# Antibody Fv variants against a MarR family regulator

The target was a MarR family DNA-binding transcriptional regulator from Hyphomicrobiales.

Target sequence: MTSTPDDAAVSAWVALARAYRLAFATFEARLKAENLPPMAWYDALWELEKAGEAGLRPFELEQAMLFEQYNLSRLVERLARAGLVERCPCPEDRRGQVLSITAEGKATRARMWRVYGAALAETIGGRLDDGELRLLADLLRKLG

Starting Fv, numbered sequentially along each chain: VH: QVQLQQWGAGLLKPSETLSLTCGVYGESFSGYLWSWVRQPPGKRLEWIGEINSKGMTWYHPSLKSRVTISLDMSKNQFSLNLTSVTAADTAVYFCARIGTGPTVRLEPWGQGTLVTVSS VL: DIQMTQSPSFVSASVGDRVTITCRASQGIFSNLAWYQQKPGKAPKLVIYAASNLQSGVPSRFSGSGSGTEFTLTISSLQPEDFATYYCQHGGEYISFGQGTKLEIK

Folding the sequences together gives this model.
């Protein structure tokens, strides 16, 4: 094959981009069908749940999230309106805020994982065996 | 410590509605999912569905058309209604709390209520 | 819907024996698996969660292992109070239980 640029890098990139797009669309569709919030909410809630009672400052949350947010402040406001996240005064900087997950936020994140995790198992986990999954993860870590 | 106690009628005729209530003691509903699970005689446990503190419900597809789970915040109770029962619905019914961690676990459980549907 | 299959269906064993019970998921479930002990006329009792974590108050002779599709519950030295039926449980979109393994005194 002599197509330019026909190297393995282009092929791997196209395959990766398509796989991500399909999987993410599946996750979003499944959550919506169950009247659950979108993936960005799961991302934020999970990071805040991992942080525990200490919580995270908005910048820390942004850095920890898997998916980039163009407007983190709006996402946080929507989470707070839904009762899933609280804003508290920062102990070390009274001008700042610390974000923490609420009891309802934890329950919502847990229910979302039930749906999201099942979709993940069906898309990625169901099409590759455990050895292939470990290899795929190892290869992708070399890129990031 | 959190305890669940359940009650309701245990003997039904076909086509009647099963109605059970679970009282939650020592904790509020917030932060957890609250479930009903049943066990037909000699068979495996079967998850029926669950409810959160805002009244959102999720049901097993095989029962979705007949089941309603609801909560009463003022009494700290949640309930199960299963319509149009048949002999296949004979089982011990349990309520259980679902934790909020990264994996699903049911703890604690109610004491169980045997519901028998006469043939 | 993910099916959970346990083996064996029953185990006949003596006090002091080491017992291993297996649970297989029809699809990969990562480590989202719990084990329950149930005695006749009683509600199930959580023993292991997240495949390998021992629930508070459960004796250390109980252990769990596995990930993906294959999971085991091990009782390292059987005690009289351990004779019961054991169930595995997966918590996906729907919660699924195995058919149970009855552990009987020999």
């Amino acid at each position: 094959m002599t197509s330019t640029p026909d190297d393995a890098a282009v092929s791997a990139w196209v395959a990766l981009a398509r796989a991500y797009r399909l999987a993410f669309a599946t996750f979003e569709a499944r959550l919506k069908a169950e009247n659950l919030p979108p993936m960005a909410w799961y991302d934020a809630l999970w990071e805040l749940e991992k942080a525990g009672e200490a919580g995270l400052r908005p910048f820390e949350l942004e850095q920890a999230m898997l998916f980039e947010q163009y407007n983190l402040s709006r996402l946080v406001e929507r989470l707070a309106r839904a009762g899933l996240v609280e804003r508290c005064p920062c102990p070390e900087d009274r001008r700042g805020q610390v974000l923490s997950i609420t009891a309802e936020g934890k329950a919502t994140r847990a229910r979302m994982w039930r749906v999201y995790g099942a979709a993940l198992a069906e898309t990625i986990g169901g099409r590759l065996d455990d050895g292939e999954l470990r290899l795929l993860a190892d290869l992708l870590r070399k890129l990031g | 410590q959190v305890q669940l106690q359940q009650w309701g009628a245990g003997l039904l005729k076909p086509s009647e509605t099963l109605s059970l209530t679970c009282g939650v003691y020592g904790e509020s509903f917030s932060g957890y999912l609250w479930s009903w699970v049943r066990q037909p005689p000699g068979k495996r446990l079967e998850w029926i569905g669950e409810i959160n503190s805002k009244g959102m419900t999720w049901y097993h597809p095989s029962l979705k058309s007949r089941v309603t789970i609801s909560l009463d915040m003022s009494k700290n109770q949640f309930s199960l209604n299963l319509t149009s029962v048949t002999a296949a619905d004979t089982a011990v019914y349990f309520c259980a709390r679902i934790g909020t961690g990264p994996t699903v676990r049911l703890e604690p459980w109610g004491q169980g209520t045997l519901v028998t549907v006469s043939s | 819907d993910i099916q959970m299959t346990q083996s064996p269906s029953f185990v006949s064993a003596s006090v002091g024996d080491r017992v291993t019970i297996t649970c297989r998921a029809s699809q990969g479930i990562f480590s989202n698996l719990a084990w329950y002990q149930q005695k006749p006329g009683k509600a199930p009792k959580l023993v292991i969660y997240a495949a390998s974590n021992l629930q508070s108050g459960v004796p250390s002779r109980f252990s769990g292992s596995g990930s993906g599709t294959e999971f085991t519950l091990t009782i390292s030295s059987l005690q009289p109070e351990d004779f019961a039926t054991y169930y595995c449980q997966h918590g996906g979109e729907y919660i699924s239980f195995g058919q149970g393994t009855k552990l009987e005194i020999k």

All structures here were modeled, and every effect on binding is a prediction, not a measurement.

1. Heavy-chain glutamate 50 was changed to threonine and heavy-chain lysine 54 to tryptophan. Glu50 had formed salt bridges with target Arg111 and Arg114, and Lys54 had hydrogen-bonded to the target Ala82 backbone. The variant was predicted to weaken binding sharply, and no reliable pose emerged. Lost charge pairing or the bulky indole could have been responsible.

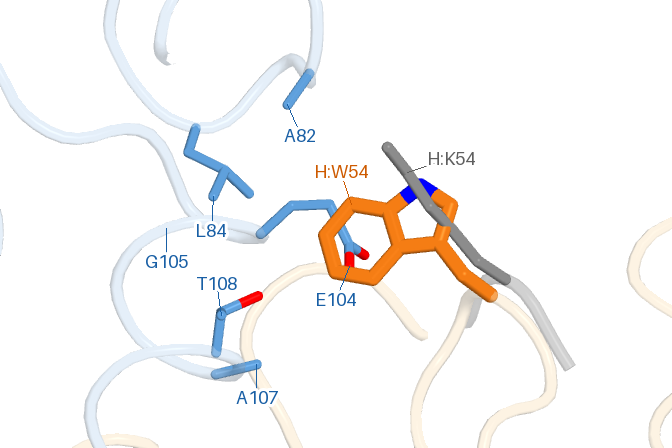
Heavy-chain lysine 54 to tryptophan, overlaid on the earlier pose near target Ala82 and Glu104, with the old side chain gray, the new orange and target residues blue. Dashes in these pictures mark polar contacts in a single prediction; the text goes by what most predictions agree on, which may be fewer bonds.

2. Heavy-chain tryptophan 58, which hydrogen-bonded to the target Glu34 backbone and packed against Glu34, Leu36 and Arg111, was changed to tyrosine. This was predicted to be very damaging, leaving the placement uncertain. Tyrosine probably could not reproduce both the indole's broad face and its hydrogen-bond geometry.

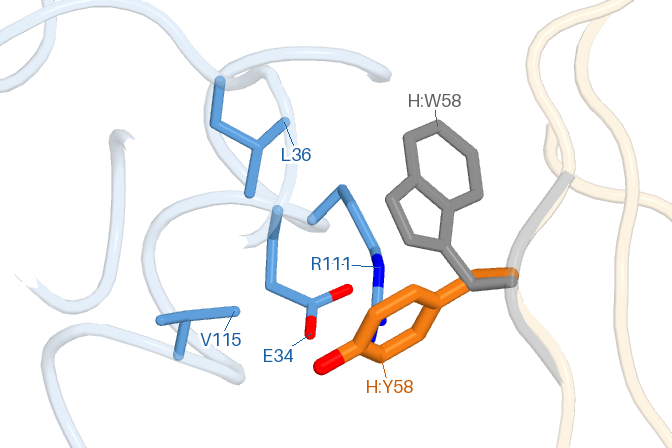
Heavy-chain tryptophan 58 to tyrosine, overlaid near target Glu34, Leu36 and Arg111.

3. Heavy-chain glycine 99 was changed to arginine and light-chain tyrosine 94 to glycine. Gly99 had no consistent target contact, and Tyr94 only grazed target Arg114. Predicted binding weakened greatly, with no dependable pose. Such sparse contacts did not explain this, though altered loop shapes might.

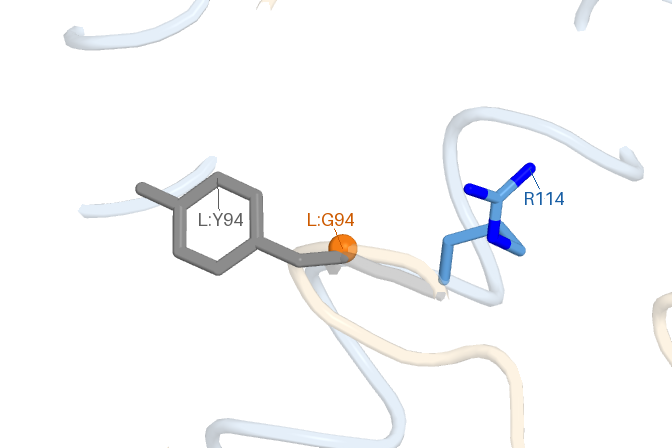
Light-chain tyrosine 94 to glycine, overlaid near target Arg114.

4. Heavy-chain tyrosine 32, which brushed target Ala107, was changed to histidine, and heavy-chain leucine 33, which lay against target Arg111, to alanine. The pair was predicted to be highly damaging. No clear pose formed, perhaps because alanine was too short to support the arginine.

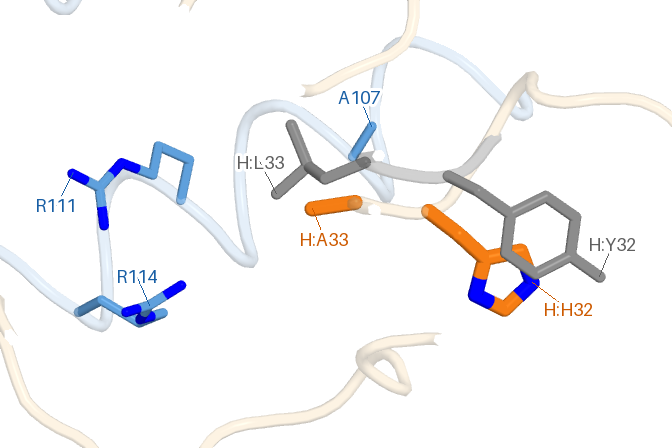
Heavy-chain tyrosine 32 to histidine and leucine 33 to alanine, near target Ala107 and Arg111.

5. Heavy-chain proline 102 was changed to isoleucine and light-chain isoleucine 95 to leucine. The Pro102 backbone had hydrogen-bonded to target Trp113, and Ile95 had rested against target Arg114. The variant was predicted to strengthen binding and became the running best. Ile102 kept the bond and added packing against target Trp46 and Trp113, while Leu95 stayed on Arg114. The extra hydrophobic contact was a plausible cause, though neither change was tested alone.

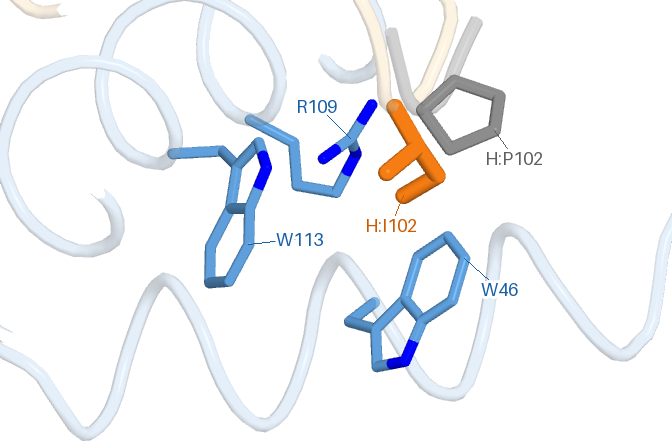
Heavy-chain proline 102 to isoleucine, beside target Trp46 and Trp113.

6. Heavy-chain isoleucine 102, against target Trp46 and Trp113, was changed to leucine, and light-chain phenylalanine 30, against target Leu120, to tyrosine. This was predicted to be advantageous, and both changes joined the running best. Leu102 retained the same contacts, while Tyr30 only skimmed Leu120. The contacts offered no clear reason for the gain.

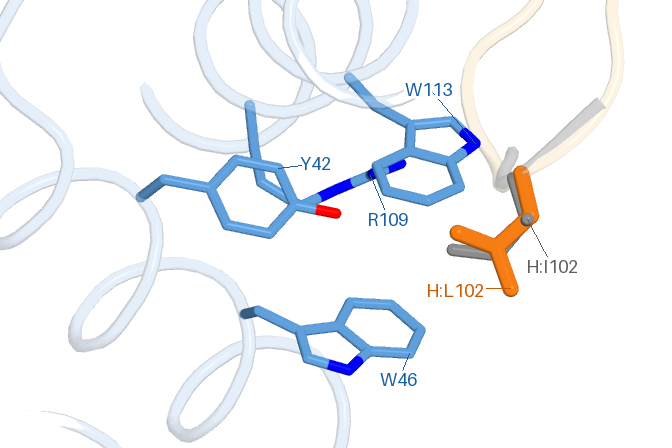
Heavy-chain isoleucine 102 to leucine, beside target Trp46 and Trp113.

7. Heavy-chain serine 30 was changed to glycine and light-chain tyrosine 30 to phenylalanine. Ser30 had lightly touched target Ala103 and Glu104, and Tyr30 target Leu120. Binding was predicted to weaken. Phe30 regained packing on Leu120, while Gly30 brushed only Ala103. Either glycine's flexibility or the missing tyrosine hydroxyl may have mattered.

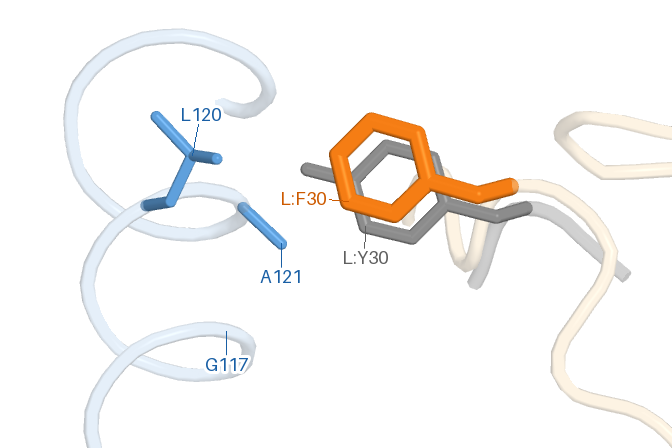
Light-chain tyrosine 30 to phenylalanine, near target Leu120 and Ala121.

8. Heavy-chain glutamate 50, paired with target Arg111 and Arg114, was changed to lysine, and light-chain tyrosine 94, then without a stable contact, to tryptophan. The variant was predicted to be severely damaging and could not be placed reliably. Lysine would likely repel both arginines, although the tryptophan may have contributed.

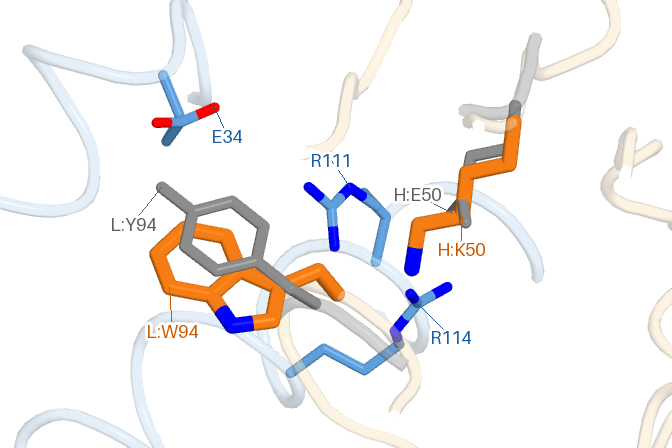
Heavy-chain glutamate 50 to lysine and light-chain tyrosine 94 to tryptophan, overlaid near target Glu34, Arg111 and Arg114.

9. Heavy-chain serine 53, hydrogen-bonded to target Glu104, was changed to glutamine. This alone was predicted to weaken binding greatly, with no settled pose. Glutamine can also donate hydrogen bonds, but was probably too long for this spot.

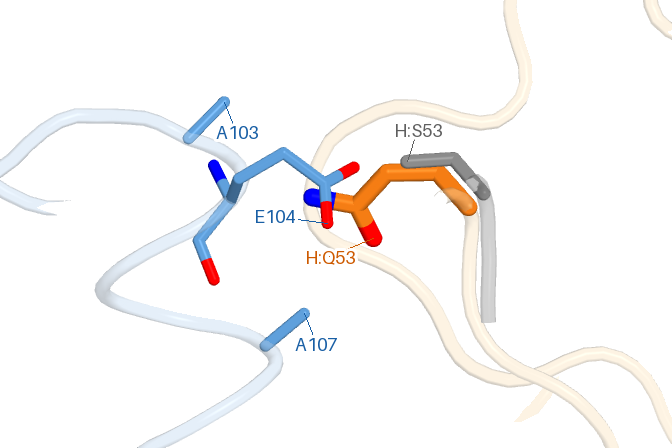
Heavy-chain serine 53 to glutamine, overlaid near target Ala103, Glu104 and Ala107.

10. Heavy-chain leucine 33 was changed to glycine and light-chain leucine 95 to asparagine. The leucines had packed against target Arg111 and Arg114, respectively. Predicted binding fell steeply, and the pose became uncertain. Both changes removed nonpolar surface that likely cradled the arginine side chains.

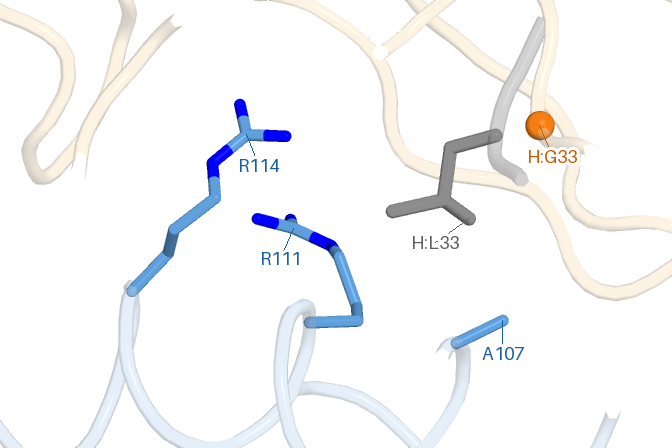
Heavy-chain leucine 33 to glycine, overlaid near target Arg111 and Arg114.

11. Heavy-chain leucine 33, against target Arg111, was changed to arginine, and light-chain glutamate 93 to asparagine. Glu93 had salt-bridged target Arg30, made backbone hydrogen bonds to Arg111 and Arg114, and packed on Val115, despite lying near the like-charged Glu34. The pair was predicted to be very damaging and gave no trustworthy pose. Adding a positive charge and removing a negative one probably suited this arginine-rich surface poorly.

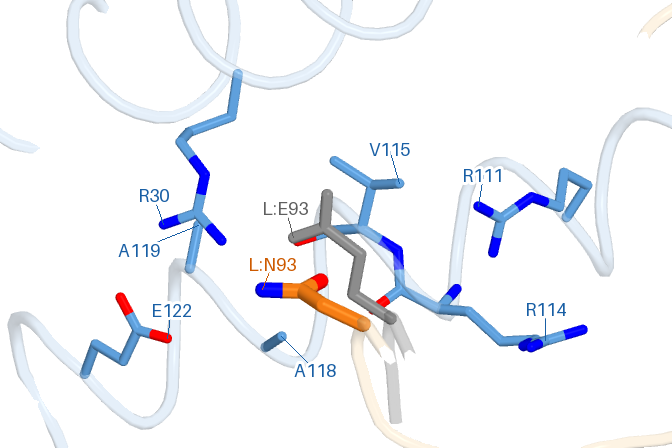
Light-chain glutamate 93 to asparagine, overlaid near target Arg30, Arg111, Arg114 and Val115.

12. Heavy-chain glycine 101 was changed to lysine and light-chain glycine 91 to aspartate. The Gly101 backbone had hydrogen-bonded to target Arg109, and Gly91 had grazed target Arg114. Much weaker binding was predicted, without a convincing pose. Either new side chain might have crowded or reshaped its loop.

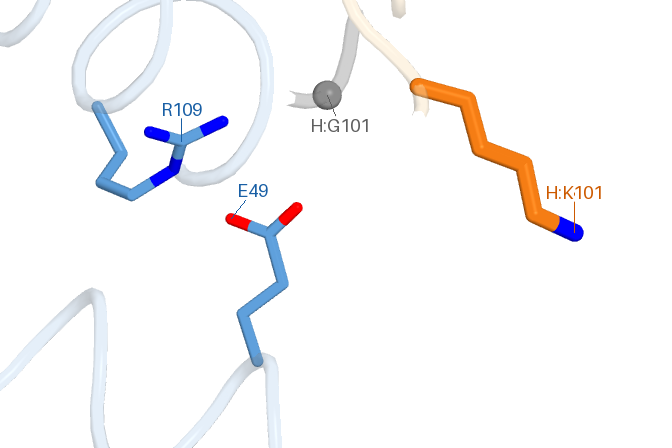
Heavy-chain glycine 101 to lysine, overlaid near target Glu49 and Arg109.

13. Heavy-chain tyrosine 32, in slight contact with target Ala107, was changed to glutamate. This was predicted to weaken binding. Glu32 touched Ala107 just as lightly, and heavy-chain Thr100 gained packing there. The contacts did not account for the loss, but the ring may have supported neighboring loops.

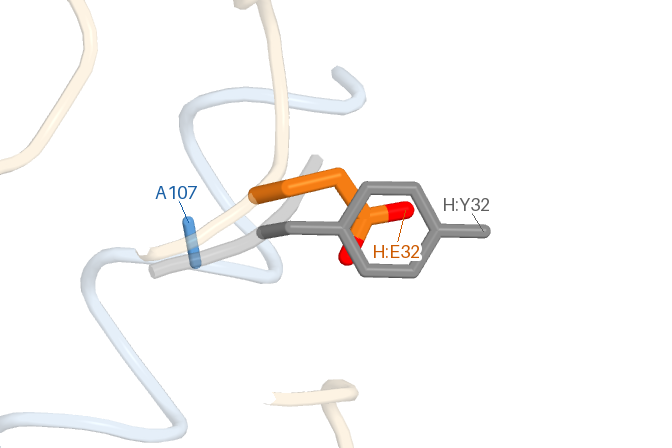
Heavy-chain tyrosine 32 to glutamate, near target Ala107.

14. Heavy-chain lysine 54 was changed to tyrosine and light-chain glycine 92 to glutamate. Lys54 had bonded to the target Ala82 backbone and packed on Glu104, while the Gly92 backbone had bonded to target Arg114. The variant was predicted to be strongly damaging, with its placement unresolved. As in variant 1, an aromatic may have replaced lysine poorly, but both variants carried a second change.

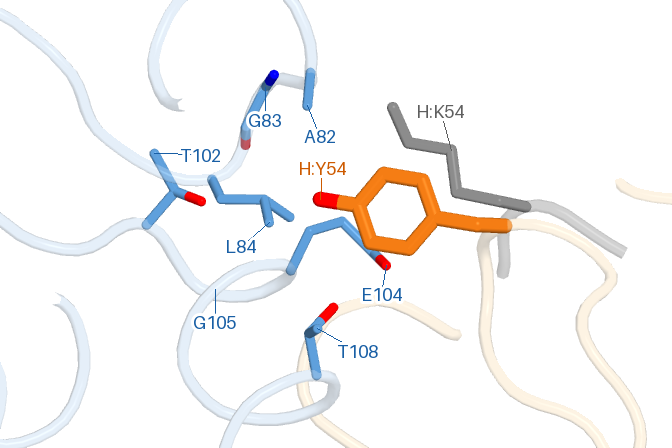
Heavy-chain lysine 54 to tyrosine, overlaid near target Ala82 and Glu104.

15. Light-chain glycine 92, whose backbone hydrogen-bonded to target Arg114, was changed to phenylalanine. Binding was predicted to strengthen, making this the running best. Phe92 gave up that bond but packed against target Trp113, Arg114, Gly117 and Ala118. Light-chain Tyr30 gained packing on target Trp113 and Ala121, and light-chain Glu93 exchanged its backbone bond to target Arg111 for a salt bridge. The ring likely filled space left by the small Gly117 and Ala118.

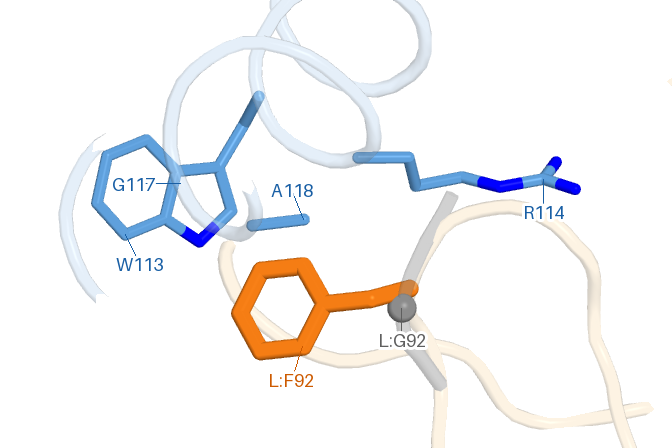
Light-chain glycine 92 to phenylalanine, against target Trp113, Arg114, Gly117 and Ala118.

16. Heavy-chain valine 104, against target Arg114, was changed to aspartate, and light-chain tyrosine 30, against target Trp113 and Ala121, to phenylalanine. This was predicted to weaken binding substantially. Asp104 formed a salt bridge with Arg114, and Phe30 traded Trp113 for Leu120. Light-chain Glu93 lost its salt bridge to target Arg111, while heavy-chain Glu50 and Trp58 lost packing on target Arg111 and Leu36, respectively. A further acid may have disrupted the network around the arginines, although the phenylalanine could also have been costly.

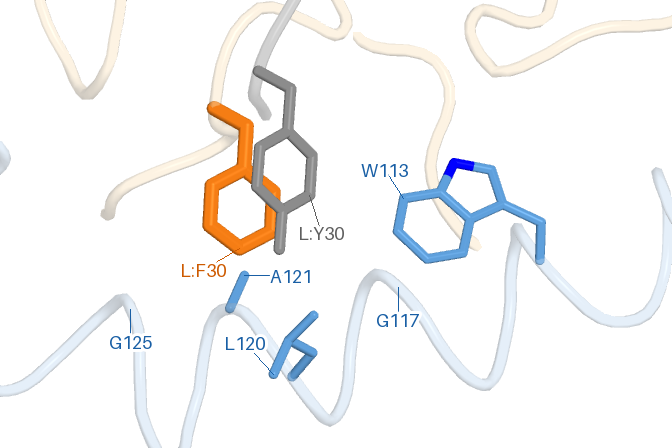
Light-chain tyrosine 30 to phenylalanine, near target Trp113, Leu120 and Ala121.

17. Heavy-chain glutamate 50, salt-bridged to target Arg111 and Arg114, was changed to tryptophan, and light-chain glycine 91, at the edge of Arg114, to tyrosine. The predicted effect was severely damaging, and no reliable pose remained. The two rings probably crowded the arginines while leaving their charge less well balanced.

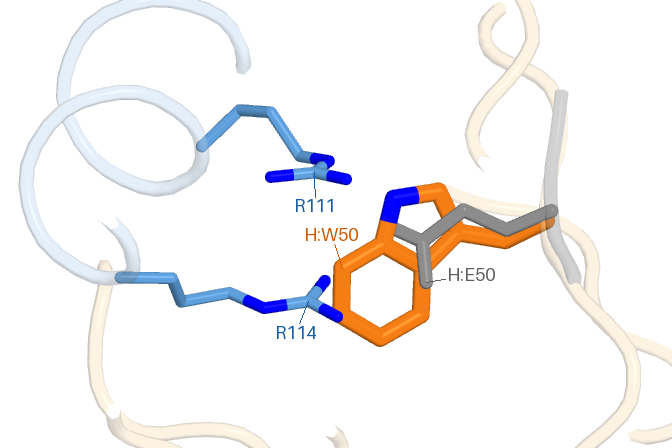
Heavy-chain glutamate 50 to tryptophan, overlaid near target Arg111 and Arg114.

Variant 15 was the overall best, with a confidently modeled interface and much stronger predicted binding than the start. It carried heavy-chain proline 102 to leucine, together with light-chain phenylalanine 30 to tyrosine, glycine 92 to phenylalanine and isoleucine 95 to leucine.

Final sequence: VH: QVQLQQWGAGLLKPSETLSLTCGVYGESFSGYLWSWVRQPPGKRLEWIGEINSKGMTWYHPSLKSRVTISLDMSKNQFSLNLTSVTAADTAVYFCARIGTGLTVRLEPWGQGTLVTVSS VL: DIQMTQSPSFVSASVGDRVTITCRASQGIYSNLAWYQQKPGKAPKLVIYAASNLQSGVPSRFSGSGSGTEFTLTISSLQPEDFATYYCQHGFEYLSFGQGTKLEIK

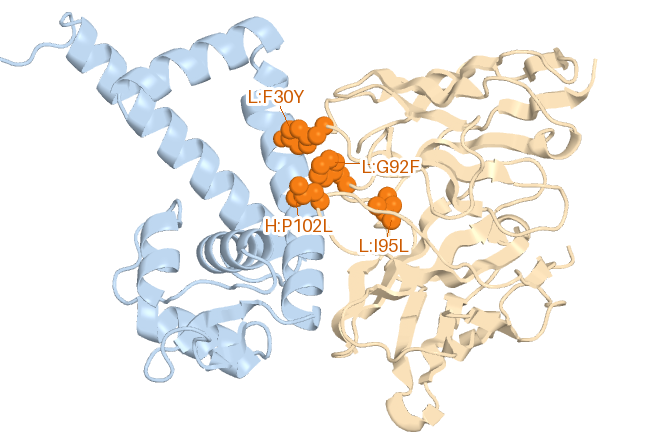
The final complex, with the target pale blue, the binder pale orange and side chains differing from the start as orange spheres.

The predictions favored an interface centered on target Arg111 and Arg114, with acids at heavy-chain 50 and light-chain 93 and nonpolar support from heavy-chain Leu33 and Val104 and light-chain Leu95. Single changes supported keeping heavy-chain Trp58 against target Glu34 and Leu36, the short Ser53 beside target Glu104, and Tyr32 near target Ala107. Around target Trp113, the models favored an aliphatic residue at heavy-chain 102 reaching Trp46, phenylalanine at light-chain 92 covering Gly117 and Ala118, and probably tyrosine at light-chain 30.

On the less certain evidence of paired changes, the predictions argued against adding positive charge or an extra acid beside the two arginines, shrinking heavy-chain Leu33, putting aromatics at heavy-chain 54, or replacing heavy-chain Gly99, heavy-chain Gly101 or light-chain Gly91 with larger residues.